The target is a Roadblock/LAMTOR2 domain-containing protein from Candidatus Lokiarchaeota archaeon.

Target sequence: MKDVINSTQICNFLDDVEHNFPNFVAAVISDSDGLPIGSKIPKGFQYQENILALEAITREKGFLENSNYIKVKVALNEDKSVRLLLLLNKPKNYLNGFKNLKRIVQRQMLF

Starting nanobody, numbered sequentially along the chain rather than by an antibody scheme: EVQLVESGGGLVQTGDSLRLSCAASGSTSGISIMAWFRQAPGKQRELVARVGRSGSADYADFAKVRFTISRDTAKQTVYLQMSSLRPEDTAVYYCAVIRSETLYWGQGTQVTVSS

Every structure and binding effect described here was computed, not measured.

The first round changed I to V at position 98, in the binder's CDR3, and the variant was predicted to match the starting design as a binder. I98 had rested against the target's I57, T58 and F63. Valine, one carbon shorter, gave up I57 but kept the other two, which apparently sufficed. With nothing gained, the starting design remained the running best.

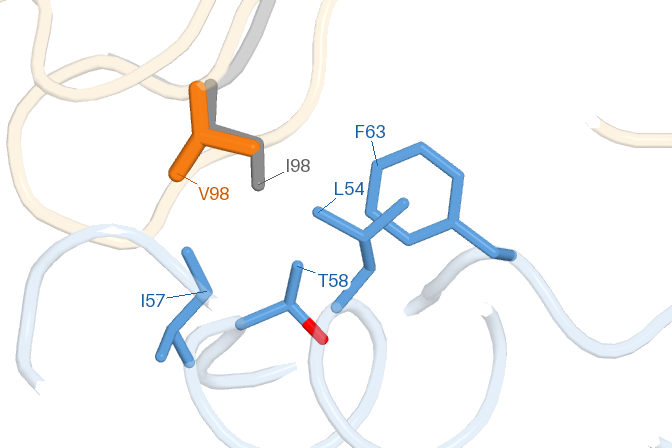
I to V at position 98 beside target L54, I57, T58 and F63, with the old side chain gray, the new one orange and target residues blue. Throughout, dashed lines are the polar contacts of just the one model drawn; the text counts only contacts that most of the models share.

Introduced together, R to N at position 50, E to D at 101 and L to Y at 103 were a large setback for predicted binding. The binder's R50 had lain against target L35 and L54, and its L103 against G62 and F63. Its E101 had made a backbone hydrogen bond with target R59 and a salt bridge with R83, which a shorter aspartate might struggle to reach. The variant could not be placed reliably on the target, and no single edit could be blamed.

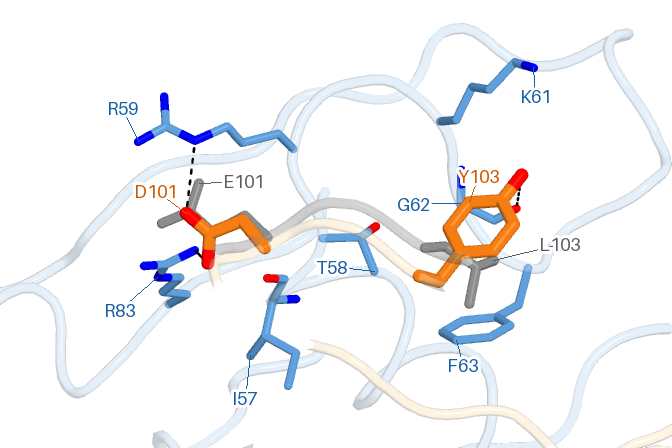
E to D at position 101 and L to Y at 103, near target R59, G62, F63 and R83.

For I to S at position 98 with S to N at 100, predicted binding was far lower, and no dependable complex emerged. The binder's S100 had only grazed target R59, whereas I98 had covered a largely nonpolar patch. A small polar serine on that patch was the likelier cause, though the pair was not separated.

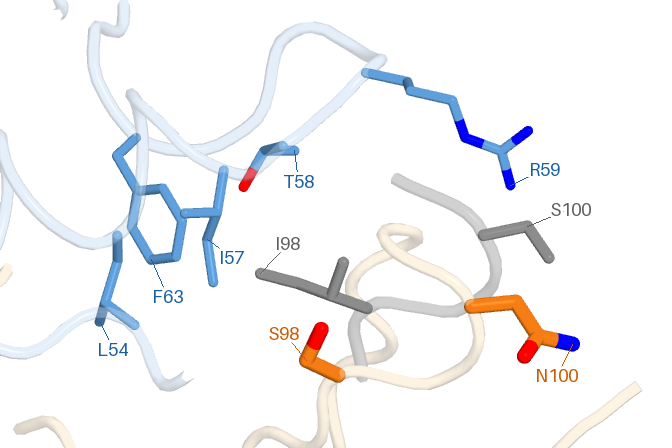
I to S at position 98 and S to N at 100, near target I57, T58, R59 and F63.

Against T to S at position 102 with L to H at 103, the running best remained the better predicted binder. Serine preserved threonine's hydrogen bond to target R59, and histidine lay against target G62 and F63 as leucine had, but the binder's E101 lost contact with target T58. That loss, or a more polar group beside the phenyl ring, may have accounted for the decline.

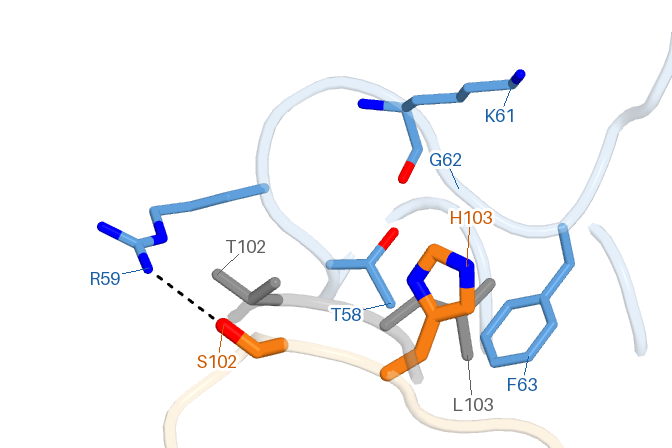
T to S at position 102 and L to H at 103, near target R59, G62 and F63.

Introduced alone, G to K at position 52, in CDR2, was a severe predicted setback that left the binding mode uncertain. The glycine had just brushed target D33. Although lysine offered a complementary charge, the result suggested that there was no room for a long side chain, or that the loop depended on glycine's backbone freedom.

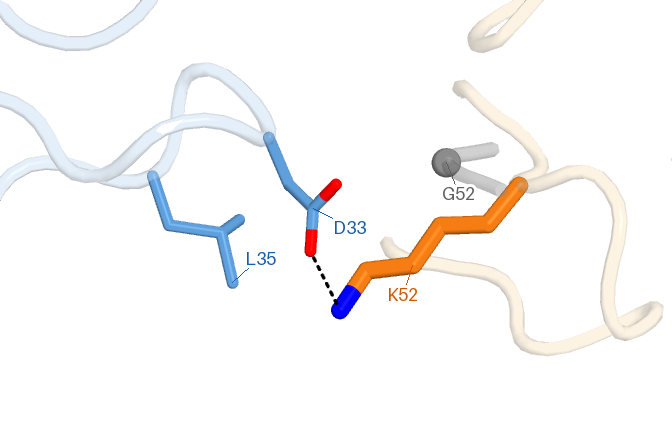
G to K at position 52, near target D33 and L35.

For I to V at position 33, in CDR1, predicted binding was higher. Isoleucine had touched target D33 and I57, while valine touched D33 and L54, and the binder's S54 gained a backbone hydrogen bond to target D33. The smaller side chain probably let the neighboring loops settle more closely around that aspartate. This variant became the running best.

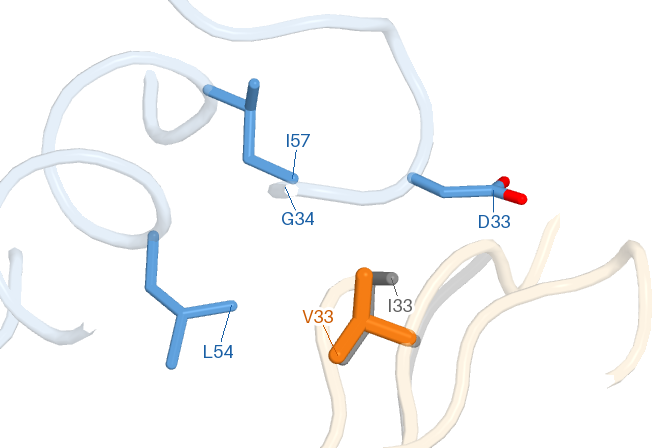
I to V at position 33, near target D33, L54 and I57.

With D to Y at position 58, in CDR2, the running best was about equaled in predicted binding. Aspartate had made only glancing contact with target L35 and N50, whereas tyrosine leaned on N50. The binder's R50 gained a hydrogen bond to the backbone of target G34, and its L47 traded target L54 for I51. The changes seemed to balance, and the edit was not kept.

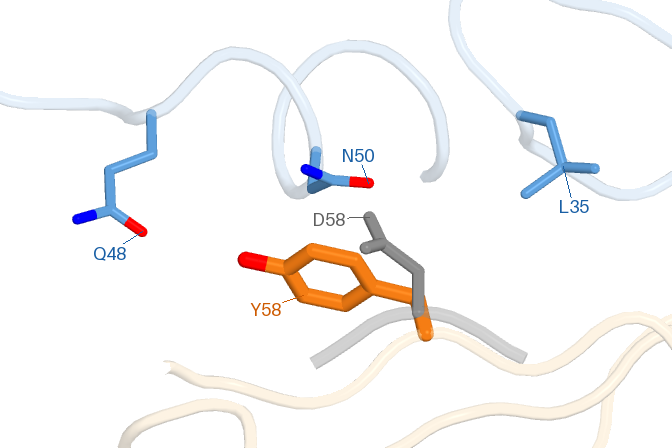
D to Y at position 58, near target L35, Q48 and N50.

Introduced as a pair, V to A at position 33 and T to D at 102 improved predicted binding, and both were carried forward. Alanine largely withdrew from target D33 and L54. Aspartate formed a salt bridge with target R59, which threonine by then scarcely reached. In CDR2, the binder's S54 lost its hydrogen bonds to target D33, but R53 engaged target S32 and D33, and R50 met target G34. The new charge pairing was a plausible source of the gain, though neither edit was isolated.

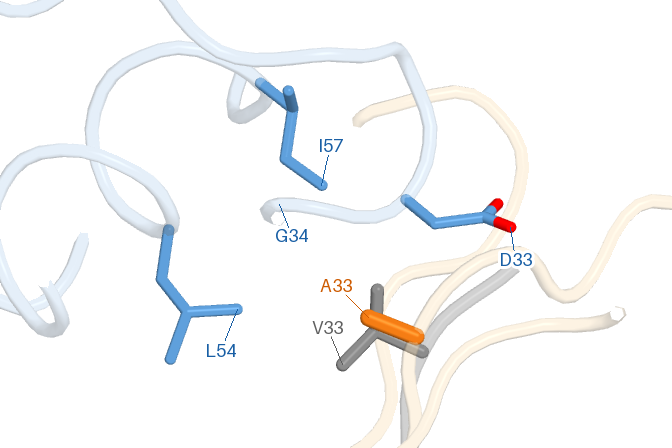
V to A at position 33, near target D33, G34, L54 and I57.

For Y in place of I at position 98, predicted binding was far lower, with no trustworthy placement on the target. The site formed by target I57, T58 and F63 had accepted isoleucine and valine. A long, rigid ring ending in a hydroxyl was probably too bulky or too polar for it.

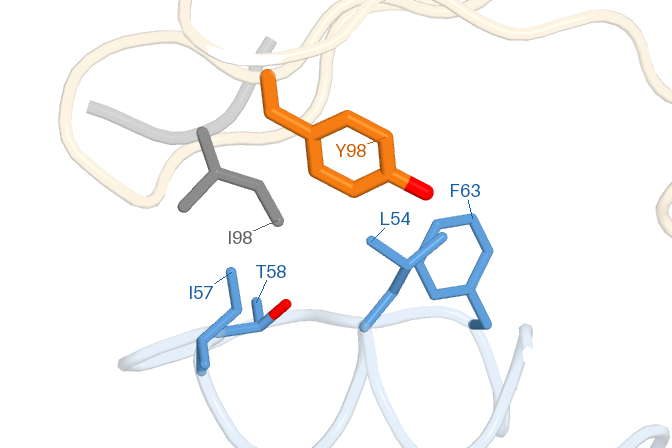
I to Y at position 98, near target L54, I57, T58 and F63.

Against R to K at position 53, Y to F at 59 and I to F at 98, the running best was by far the better predicted binder. Lysine kept a backbone hydrogen bond to target D33 but lost arginine's salt bridge there and its hydrogen bond to target S32. The binder's F59 gained a backbone hydrogen bond to target N50, and F98 added target L54 to isoleucine's partners. Meanwhile the binder's F37, R50 and E101 lost target I51, L35 and T58, respectively. The ring at 98 may have pushed its neighbors away, but the loss of arginine could have mattered as much.

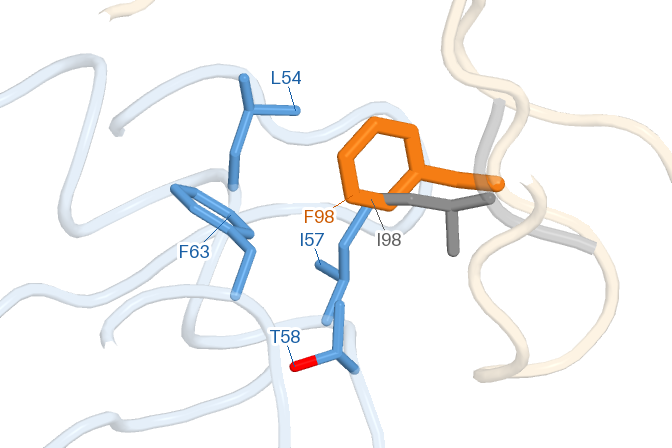
I to F at position 98, near target L54, I57, T58 and F63.

Introduced together, S to D at position 32 and A to Q at 96 were a major setback for predicted binding, and the complex could not be modelled with confidence. The binder's serine had sat at the fringe of target S32, D33 and I57, and its alanine just beside target F63. Repulsion between the new aspartate and target D33, or crowding of F63 by glutamine, could each have been responsible.

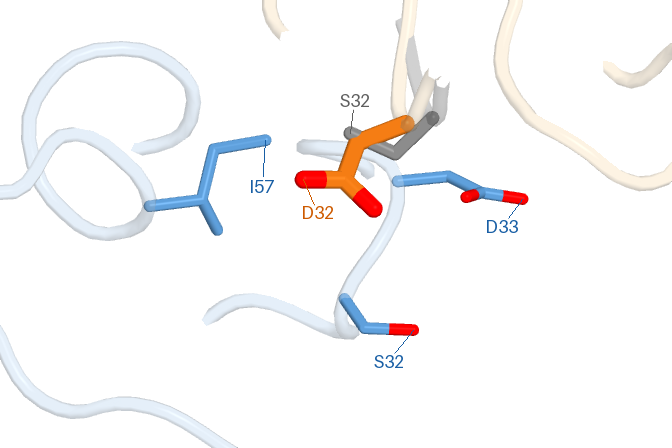
S to D at position 32, with the variant laid onto the earlier design's pose, near target S32, D33 and I57.

For S to F at position 29, A to V at 33 and L to G at 103, predicted binding was higher, and all three entered the running best. Position 29 had no persistent contact with the target before or after, while valine restored contact with target D33. Glycine gave up leucine's contacts with target G62 and F63 and instead made a backbone-to-backbone hydrogen bond with K61.

The binder also shifted on the target. Its framework F37 left target F63 for N50 and L54, its L47 and R50 released target L54, and its Q44 gained a hydrogen bond to the backbone of target F45. Removing the side chain at 103 may have allowed this rearrangement, although the three edits were tested only as a set.

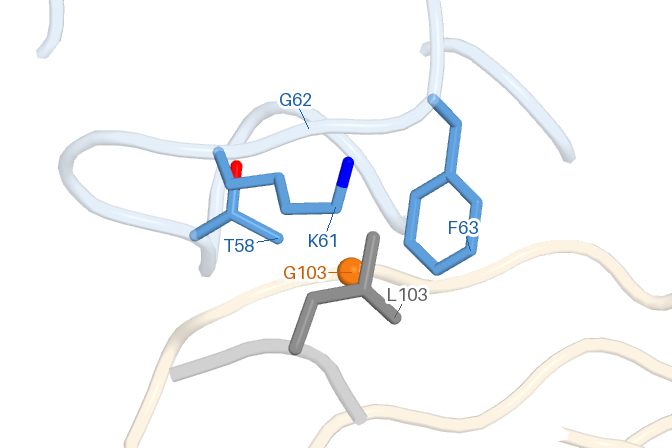
L to G at position 103, near target T58, K61, G62 and F63.

With G to S at position 103, the variant fell far behind the running best in predicted binding. Serine kept the backbone bond to target K61, added hydrogen bonds to the backbone of K61 and G62, and touched G62 and F63. However, the binder's F37 returned to target F63 and lost N50, and its Q44 let go of target F45 and Q48. Even a small side chain seemed to push the binder back toward its earlier position, at a cost that the local gains did not repay.

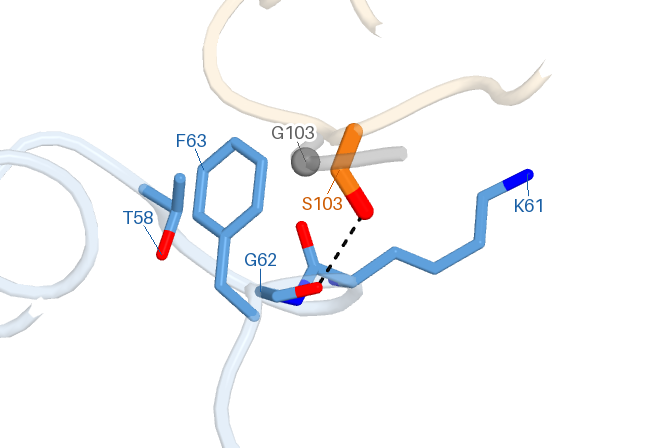
G to S at position 103, near target T58, K61, G62 and F63.

Introduced together, A to M at position 96 and Y to W at 104 were a large predicted setback. Methionine kept alanine's contact with target F63 and extended to L54, but tryptophan only skimmed target K61, against which tyrosine had rested. The binder's E101 and D102 gained contacts, yet its L47 lost a backbone hydrogen bond to target Q48, I98 lost T58, and W105 lost I51. Extra bulk at either position may have unseated these neighbors.

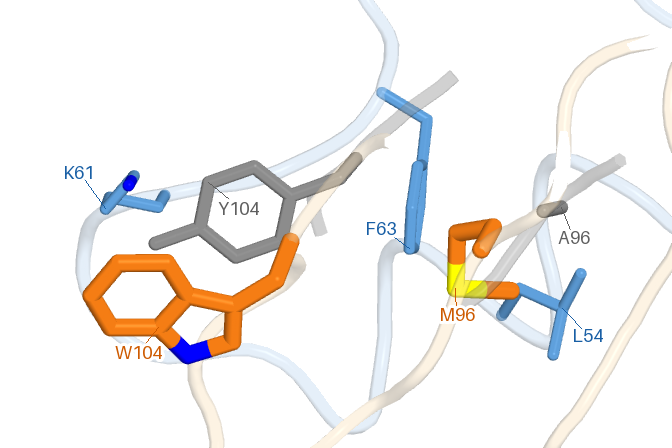
A to M at position 96 and Y to W at 104, near target L54, K61 and F63.

For R to K at position 50, predicted binding was far lower despite the conserved charge. In the running best, this arginine held target D33 through a salt bridge and a hydrogen bond to its backbone. Lysine turned instead to target G34, N50 and L54, and the binder's Q44 again lost target F45 and Q48. Arginine's broad guanidinium group can donate hydrogen bonds in several directions, which probably let it grip D33 in a way lysine could not.

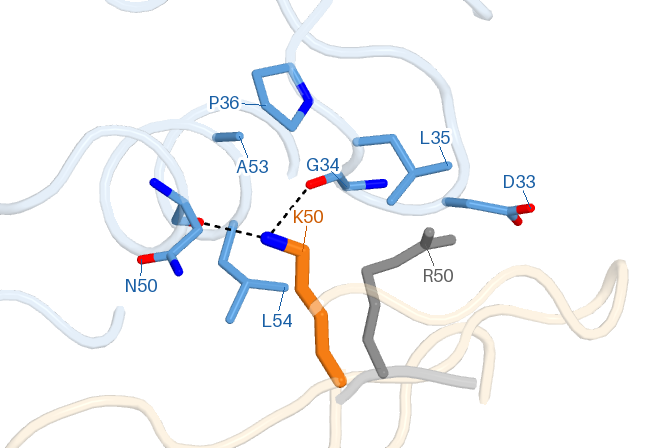
R to K at position 50, near target D33, G34, N50 and L54.

Against G to P at position 52, D to N at 58 and G to Y at 103, the running best was much the stronger predicted binder. Proline pressed on target D33, and asparagine kept target L35 while adding a hydrogen bond to N50. Tyrosine spread over target K61, G62 and F63 and bonded to the backbone of G62, but the backbone pairing with K61 was gone. The binder's F37 and Q44 lost the same partners as with serine at 103, which pointed to that position without clearing the other two edits.

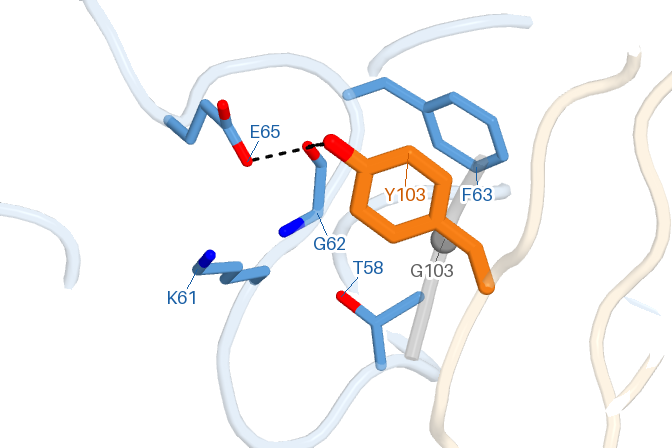
G to Y at position 103, near target K61, G62 and F63.

Introduced together, V to A at position 33, R to W at 50 and V to W at 97 set predicted binding far back and left no reliable pose. Alanine at 33 had been part of an earlier running best, so the tryptophans were the stronger suspects. One removed the salt bridge to target D33, and the other put a large ring where valine had only brushed target F63.

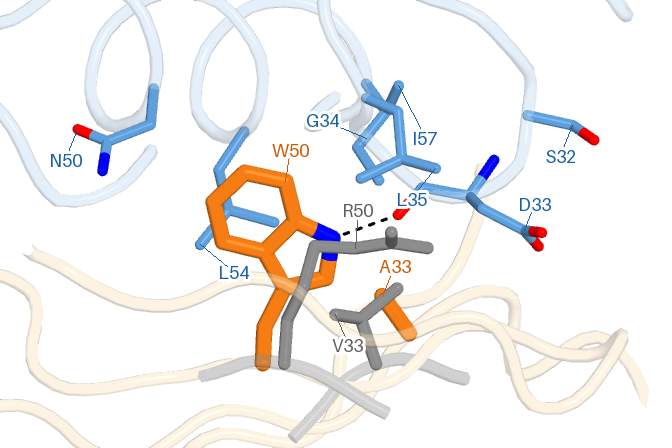
V to A at position 33 and R to W at 50, near target D33, G34, L35 and L54.

For I to S at position 98, G to L at 103 and Y to E at 104, predicted binding was far lower, again without a credible complex. Serine removed the nonpolar cover for target I57, T58 and F63, leucine restored a side chain where glycine had paired with target K61, and glutamate replaced the ring lying along that lysine. Any of these could have contributed, and the possible attraction between glutamate and lysine did not compensate.

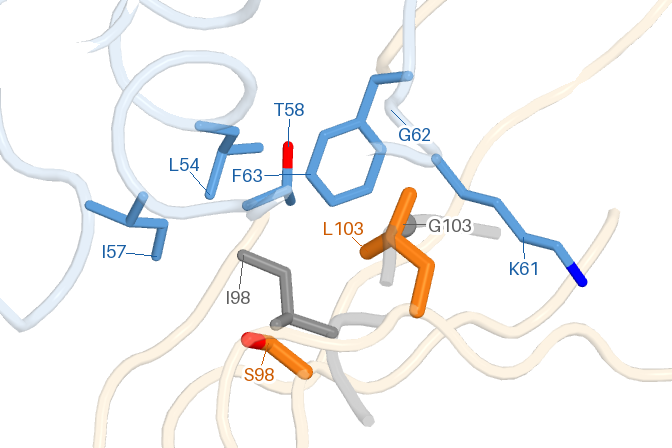
I to S at position 98 and G to L at 103, near target I57, T58, K61 and F63.

With V to L at position 97, the running best was matched in predicted binding. Both side chains were marginal to target F63, and although the binder's A96 lost its contact with that ring, the effect appeared negligible. The edit was not retained.

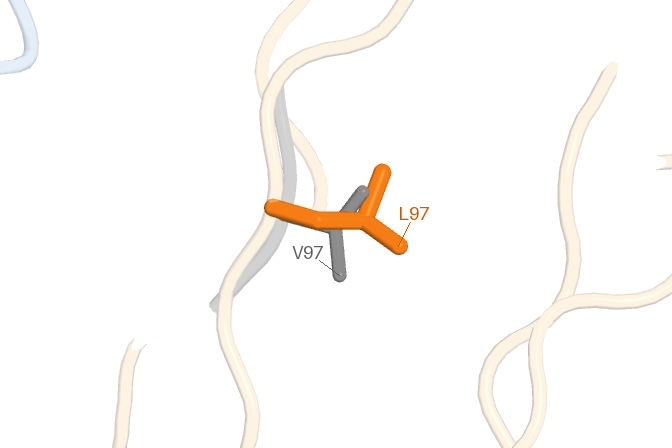
V to L at position 97, with no target residue close enough to be drawn.

The best design overall was the one from the twelfth round. It differed from the start by S to F at position 29, I to V at 33, T to D at 102 and L to G at 103. It was predicted to bind far better than the starting nanobody, and its interface was modelled with confidence.

Final sequence: EVQLVESGGGLVQTGDSLRLSCAASGSTFGISVMAWFRQAPGKQRELVARVGRSGSADYADFAKVRFTISRDTAKQTVYLQMSSLRPEDTAVYYCAVIRSEDGYWGQGTQVTVSS

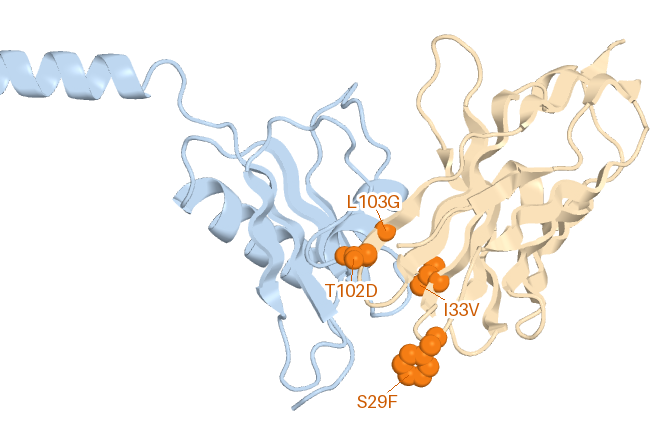
The whole final complex, with the target pale blue, the binder pale orange and the side chains that differ from the start as orange spheres.

The predictions favored a binder that met the target's nonpolar I51, L54, I57 and F63 without crowding them. Framework F37, R45 and W105 shared this surface with a branched aliphatic residue at 98, where isoleucine or valine served and every variant with serine or an aromatic ring fared badly. Framework Q44 and L47 added hydrogen bonds to target F45, Y47 and Q48.

Around target D33, the predictions favored arginine at binder position 50, a modest side chain such as valine at 33, and glycine at 52. Along target R59 to K61, they favored an acidic CDR3 able to approach backbone to backbone. There E101 formed salt bridges with target R59 and R83, while D102, G103 and Y104 all engaged K61. Position 103 was best left as glycine once the binder had shifted, and no contact supported a role for F29.

The clearest things to avoid, each predicted to weaken binding sharply on its own, were lysine at 50 or 52, tyrosine at 98 and serine in place of G103. Larger residues at 96 were also suspect, though tested only in combination. In these models, extra contacts at one position were a poor trade when they cost the framework its fit against the target.